The starting design was a 72-residue minibinder that lay with two helices against its target, a DUF4433 domain-containing protein from a viral metagenome.

Target sequence: MRIKLYHFTSRHHIRGCIKEGLKFGHIPVSIDPPKIIPGYQWLTKNKSFEQEWEKYSSLKYRRNYYQITIIIPKKYQKNLYKWLFFCKNTTNPEIINASKTLNMFGDPHKWYIYRGIVSPDWFVKVNINPEYTKSGRGLRIW

Starting binder sequence: MRKATKEERELIAEALDLAEEYYDALSGISESEKDAIYGSFASEIAEAAEKRDEEKIRNIISELEELLAELN

Computed backbone of the complex, before any changes:
């Protein structure tokens, strides 16, 4: 099955994404003390640059500057999970608890996680948010 | 349009990295003005990349390198 998924990122991170792919993502499972489960990259079926989770970011730079369109090859789809299915089938109490908060911010039924590195060879296109282009239109980097 | 090769992706990434470095180096102007300058370079890079115009991307890289050198 071919499914287009999207990853949104900042001007700080786009170079690493282009060169190395998505490799530093994680599941945040606690704020205090801070705790993460590394090795999971976040993807969404929602292609809009107006992601709900961006509205609540306190970061000084926008994480919706670039949209990366990704198709995961069939042989690697065993590492791809629908987020809500992953939450329903996990026995990890940290993930179960954290998902209650995470799922409040956006449309979690459209979220996917990928266990491993999302290769840049799988990037179909990279677009710039129209808000930041001179023309006011989205521009495709490749 | 064909997929970008590894070499094209690395060239595009180098250009975008320099645009970010230039953004970070600018002072004495507002964040909005810095955003517009970065966006202008990112747009030029994107247009050149869409056309697979490697020479244009290299020219943008050279321009950014010169601008960065002038700030020192």
């Amino acid at each position: 099955m071919r499914i287009k998924l999207y990853h949104f990122t900042s001007r700080h991170h786009i170079r690493g994404c282009i060169k190395e792919g998505l490799k530093f993502g994680h599941i945040p499972v606690s704020i205090d003390p801070p705790k993460i489960i590394p090795g999971y990259q976040w993807l969404t079926k929602n292609k809009s640059f107006e992601q709900e989770w961006e509205k609540y970011s306190s970061l000084k730079y926008r994480r919706n500057y670039y949209q990366i369109t990704i198709i995961i090859p069939k042989k690697y789809q065993k590492n791809l999970y629908k987020w809500l299915f992953f939450c329903k089938n996990t026995t990890n109490p940290e993930i179960i608890n954290a998902s209650k908060t995470l799922n409040m911010f956006g449309d979690p039924h459209k979220w996917y996680i990928y266990r491993g590195i999302v290769s840049p060879d799988w990037f179909v296109k990279v677009n710039i948010n129209p808000e930041y282009t001179k023309s006011g239109r989205g521009l495709r980097i490749w | 349009m064909r997929k970008a090769t590894k070499e094209e992706r690395e060239l595009i990434a180098e250009a975008l990295d320099l645009a970010e470095e230039y953004y970070d180096a600018l002072s004495g102007i507002s964040e909005s003005e810095k955003d517009a300058i970065y966006g202008s370079f990112a747009s030029e890079i994107a247009e050149a990349a869409e056309k697979r115009d490697e020479e244009k991307i290299r020219n943008i890289i050279s321009e950014l390198e010169e601008l960065l050198a002038e700030l020192n």

The binder's first helix ran along the target helix bearing R11, I14, R15, I18 and K19. Its second helix reached target Y65 and Y66 with one end and target L139 and I141 with the other, while its N-terminal loop lay near target D121, R140 and W142. All structures and outcomes described here reflect a computer model's reading of the interface, and none was measured at the bench. Each design was built from, and compared with, the best one so far, called the reference, which at first was the starting design.

The first design made the substitutions E20→D and R52→V, and the predicted verdict on binding was no real change. On the first helix, binder E20 had packed against target R11, formed a salt bridge with it and hydrogen bonded to target H12. The shorter aspartate kept all of this, suggesting that a carboxylate of either length would serve. Binder R52, in a loop, had only grazed target I141 and W142, and valine made no lasting contact. Binder D24 gained a salt bridge to target R11 and binder Y38 packed against target Y66, but neither substitution was kept.

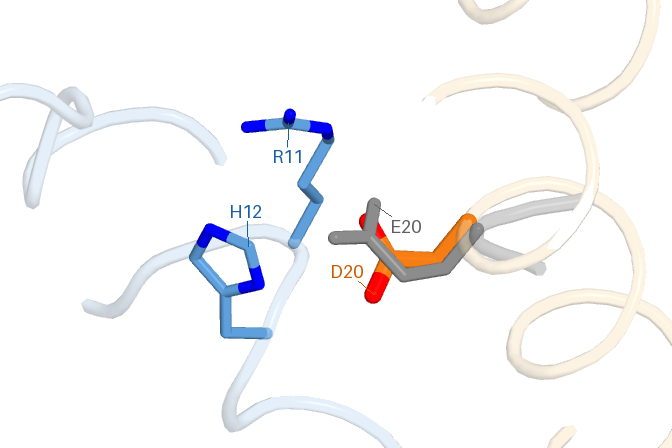
E20→D beside target R11 and H12, with the old side chain in gray, the new one in orange and target residues in blue. These views use one predicted model apiece and draw its polar contacts as dashes; a bond that most other predictions lack is treated as absent in the text.

Against the reference, the design with Y38→R and G39→L lost on predicted affinity. On the second helix, binder Y38 had rested against target R11 and Y65 and hydrogen bonded to target Y66, while G39 had lain at the edge of target Y65 and Y132. The new design could not be placed with confidence, so its contacts were unknown. Trading an aromatic ring for a positive charge beside a target arginine was a plausible cause, though the two substitutions were not separated.

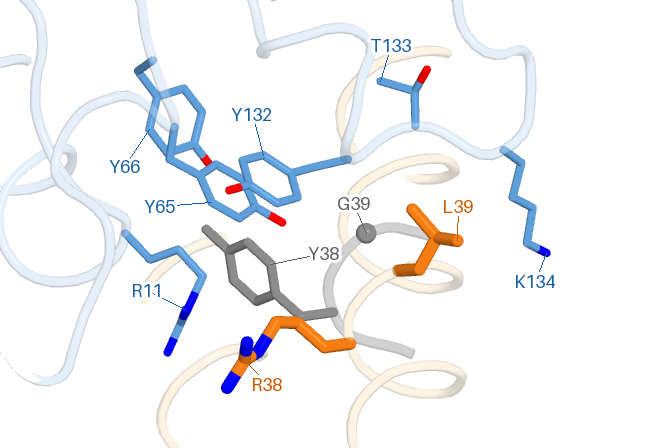
Y38→R and G39→L with target R11, Y65, Y66, Y132, T133 and K134.

With L16→I and Y23→F, both on the first helix, the next design ranked about level with the reference for predicted binding. Binder L16 had packed against target I14, whereas isoleucine only brushed target I14 and Y66. Phenylalanine, lacking a hydroxyl, gave up the hydrogen bond from binder Y23 to target R11 but still lay against that arginine. Binder A13 also lost its packing with target R15. The hydroxyl thus appeared dispensable, and the reference stayed as it was.

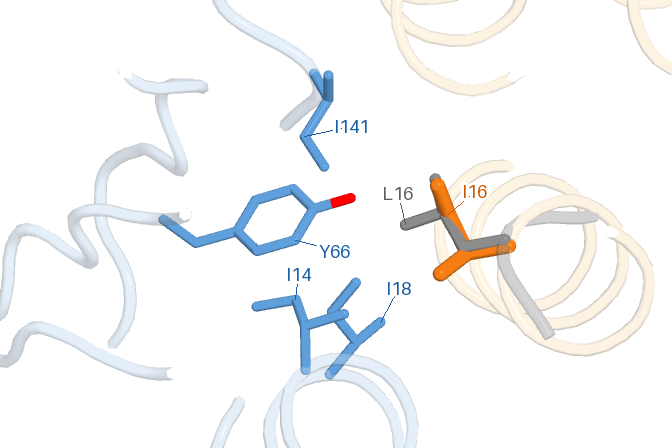
L16→I with target I14, I18, Y66 and I141.

A design combining R9→Q and L16→Y was predicted to be a weaker binder than the reference. Binder R9, early in the first helix, had used both parts of its side chain, packing against target I18, P120 and W142 and pairing its charge with target D121. Glutamine is shorter and neutral, and tyrosine is bulkier than the leucine that had met target I14. No reliable pose emerged, and either change could have been responsible.

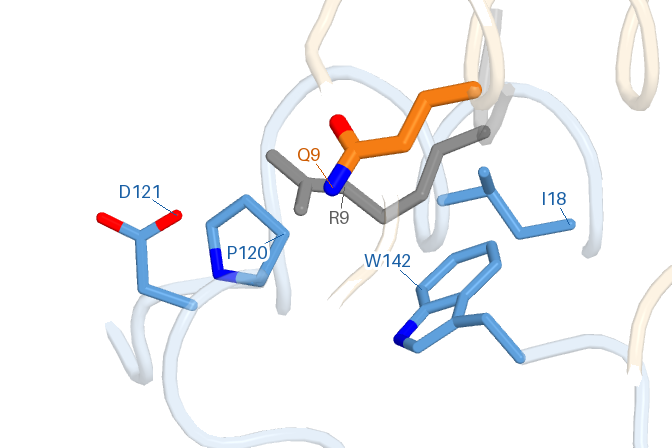
R9→Q with target I18, P120, D121 and W142.

Next came Y38→Q alone, and predicted binding worsened. The model could not settle on a placement for this design. Glutamine can form hydrogen bonds, but it has no broad, flat ring to lay against target R11 and Y65. The result therefore suggested that polarity alone could not stand in for the tyrosine.

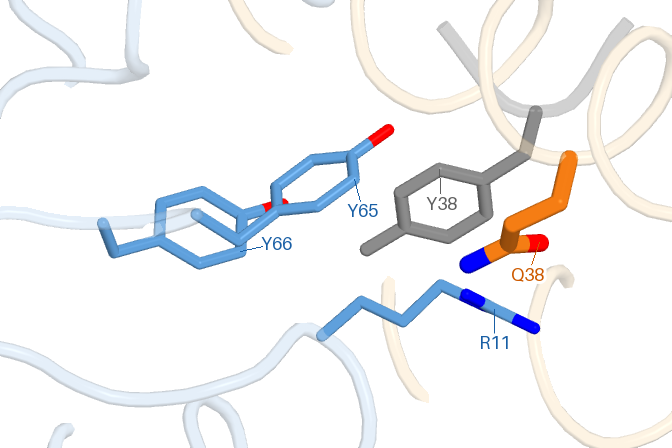
Y38→Q with target R11, Y65 and Y66.

For E10→Y, the computed effect on binding was essentially flat. Binder E10, on the first helix, had made only glancing contact with target K19. Tyrosine packed against that lysine, and binder R9 gained a hydrogen bond to the backbone of target I18. These additions brought no clear predicted benefit, perhaps because position 10 lay at the rim of the interface, and the substitution was dropped.

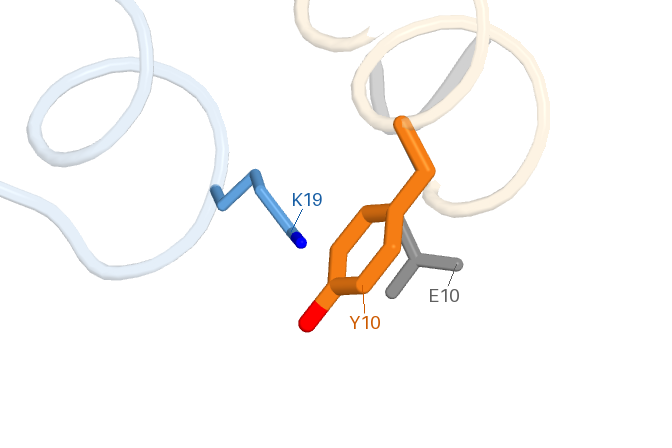
E10→Y beside target K19.

The predicted verdict on R9→F together with Y23→Q was poorer binding. The design had no trustworthy pose. Phenylalanine might have suited the nonpolar surface of target I18 and P120, but it could not form the salt bridge to target D121. Glutamine, meanwhile, removed the ring that had covered target R11 and that Y23→F had preserved. Both losses were credible explanations.

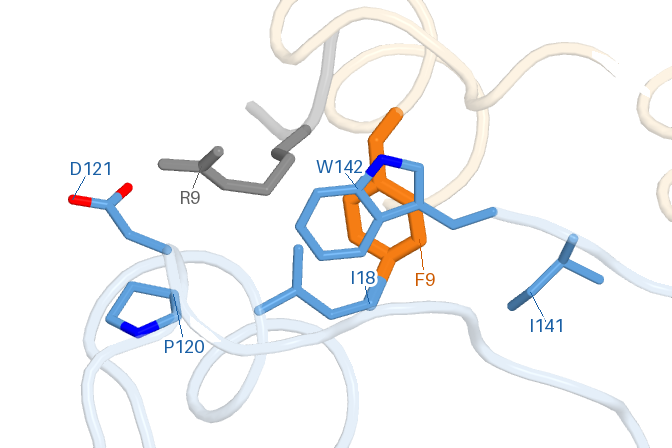
R9→F with target I18, P120, D121, I141 and W142.

The design carrying A13→Y and R52→K fell short of the reference on predicted affinity. Binder A13 had sat close against target R15, I18 and K19, where the binder's first helix met the target helix. Although no dependable pose showed what happened, a tyrosine there would probably have needed more room than was available. The conservative change at binder R52, which had scarcely reached the target, seemed the less likely cause.

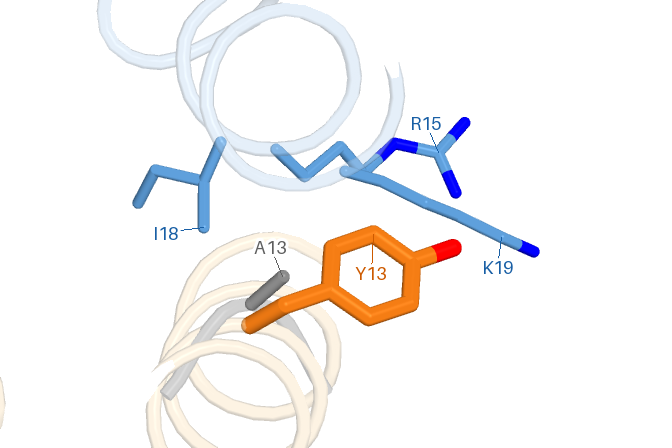
A13→Y with target R15, I18 and K19.

Measured against the reference by prediction, a design with R9→W and L16→S ranked lower for binding. Its placement was again uncertain. Tryptophan offered a large surface but no charge for target D121, and serine removed most of the nonpolar side chain that had met target I14. Glutamine, phenylalanine and tryptophan had now all appeared at position 9 in designs predicted to bind less well. That pattern pointed toward arginine, although each had come with a second substitution.

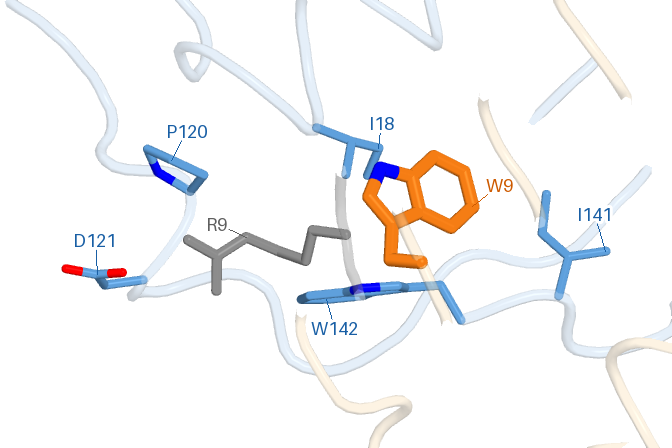
R9→W with target I18, P120, D121, I141 and W142.

With Y38→E and R52→K, the design was expected to be a weaker binder than the reference. Glutamate might in principle have paired with target R11, but the model found no convincing arrangement. Positive, neutral and negative replacements for binder Y38 had thus fared alike. Their shared lack of an aromatic ring was a simpler explanation than charge.

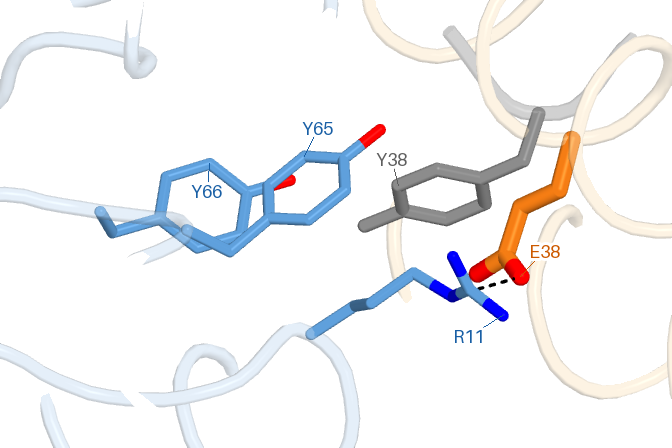
Y38→E with target R11, Y65 and Y66.

When K3→P was made in the N-terminal loop, predicted binding held roughly steady. Binder K3 had hydrogen bonded to the backbone of target D121, and proline kept no persistent contact with the target. That bond evidently added little in this pose, as might be expected near a flexible chain end. The lysine was retained.

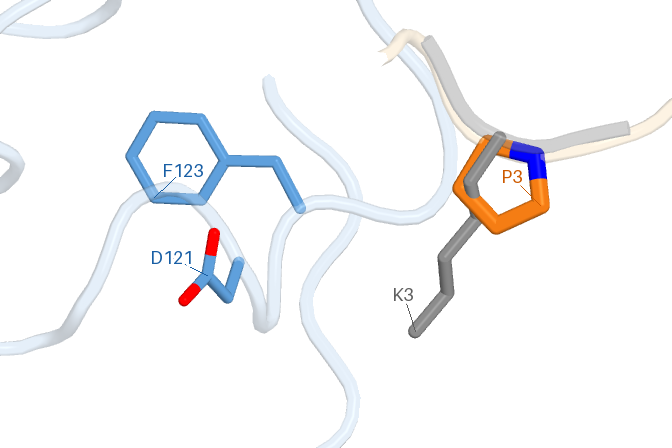
K3→P with target D121 and F123.

The computed outcome of D35→E with R52→K was about neutral for binding. On the second helix, binder D35 had only skimmed target Y65, while the longer glutamate formed a salt bridge with target R11. That arginine already had binder E20 as a partner, which may explain why another acid added little. Lysine at position 52 made no stable contact, and its apparent harmlessness here suggested that A13→Y and Y38→E had caused the earlier declines. Neither substitution was adopted.

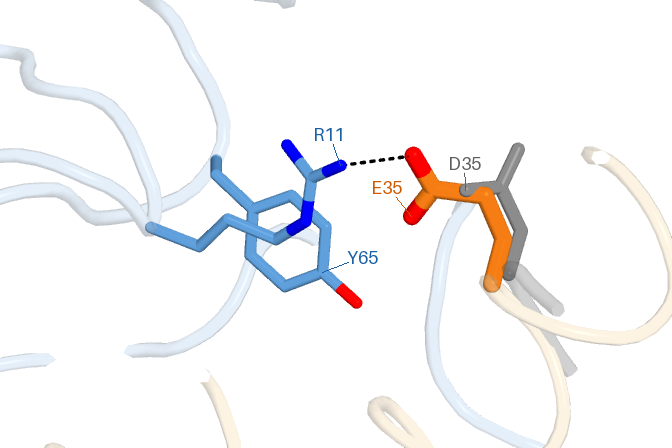
D35→E with target R11 and Y65.

For A13→L on its own, the prediction was weaker binding. No well-defined pose was obtained. Leucine suits a helix and is nonpolar like alanine, so its size was the likely problem in the close fit against target R15, I18 and K19. Together with the tyrosine result, this suggested that position 13 needed to stay small.

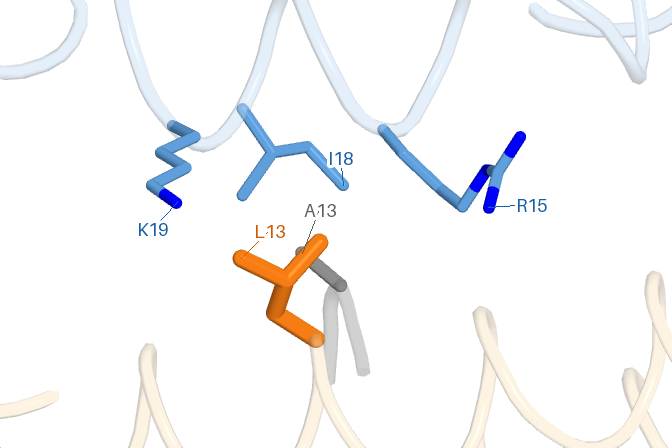
A13→L with target R15, I18 and K19.

Against the reference, the design with D17→S and G39→A won on predicted affinity. Binder D17, on the first helix, had packed against target R15 and formed a salt bridge with it, whereas serine only grazed it. Alanine at position 39 remained, like glycine, in slight contact with target Y65 and Y132. The contacts did not explain the gain. Alanine may have steadied the second helix, since it favors helical structure more than glycine does, but neither substitution was tested alone. Both were carried forward in a new reference.

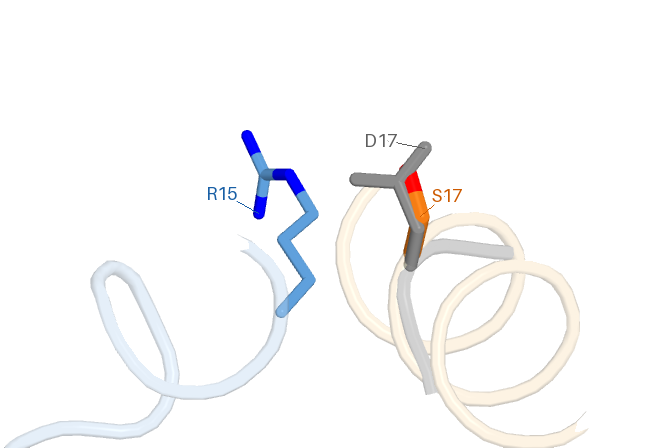
D17→S beside target R15.

Adding A39→L and E50→N gave a design that ranked above this reference for predicted binding. Leucine reached target I128 and T133, giving the second helix nonpolar packing that alanine had not supplied. Further along that helix, binder E50 had hardly met target R140 and I141, while asparagine hydrogen bonded to the backbone of R140. Binder I12 gained packing with target W142, though binder Y23 lost its hydrogen bond to target R11 and binder A49 its packing with target I141.

Either substitution could have contributed, and both were kept as this design became the reference. The presence of L39 here also suggested that Y38→R had been the trouble when the two were tried together.

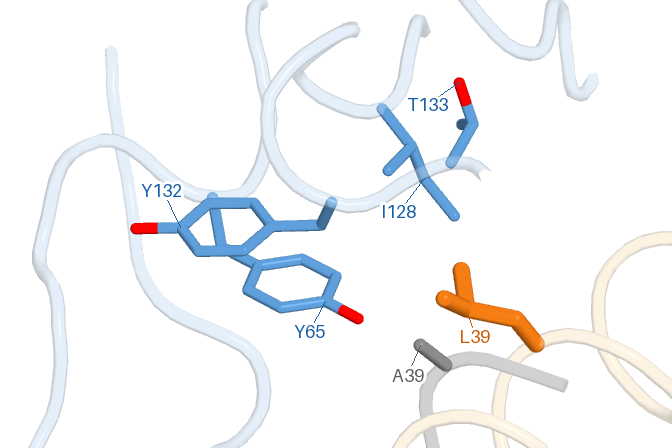
A39→L with target Y65, I128, Y132 and T133.

With A4→F, the design was predicted to be a far stronger binder than the reference. Binder A4, in the N-terminal loop, had packed against target W142. Phenylalanine instead lay against target F123 and the adjoining strand residues V124, K125 and V126, and its backbone hydrogen bonded to the backbone of F123. The pose shifted as well. Binder M1 now packed against target K125, K3 against target W122 and R9 against target D121. Binder R9 and I12 left target W142, and binder K3 lost its hydrogen bond to the backbone of target D121.

The large ring probably anchored the loop along the target strand, combining buried surface with backbone pairing. As the only substitution, it could be credited with the predicted gain, and it was kept.

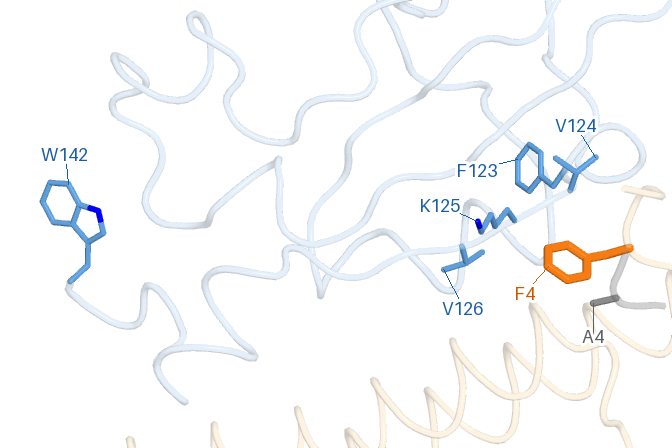
A4→F with target F123, V124, K125, V126 and W142.

The best design overall therefore carried A4→F, D17→S, G39→L (by way of alanine) and E50→N. It ranked far above the starting design for predicted binding, and its interface was modelled with confidence.

Final binder sequence: MRKFTKEERELIAEALSLAEEYYDALSGISESEKDAIYLSFASEIAEAANKRDEEKIRNIISELEELLAELN

In its shifted pose, binder L39 packed against target Y65, I128, Y132 and T133. Binder N50 packed against target K125 and hydrogen bonded to target N127 and the backbone of target V126, while binder R52 hydrogen bonded to the backbone of target V124.

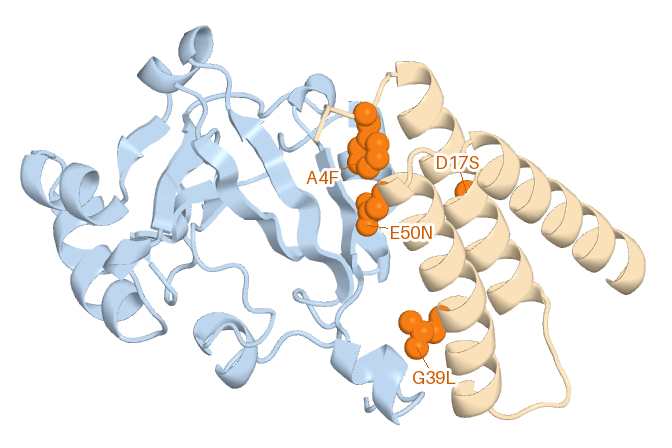
The whole final complex, with the target in pale blue, the binder in pale orange and the side chains that differ from the start as orange spheres.

The predictions favored a binder that held both the target helix from R11 to K19 and the stretch from F123 to I128. The clearest preferences were phenylalanine at binder position 4 against target F123 to V126, tyrosine at 38 against target R11, Y65 and Y66, and a small residue at 13 between the helices. Support from paired substitutions was less direct for arginine at 9 beside target D121, serine at 17, leucine at 39 against target I128 and T133, and asparagine at 50. The predictions also accommodated either acid at 20 and either tyrosine or phenylalanine at 23, both facing target R11, and leucine or isoleucine at 16 near target I14. They argued against bulk at 13, loss of the ring at 38 and, more tentatively, loss of the charge at 9, and they gave no clear reward for extra contacts with target K19 or additional salt bridges to target R11.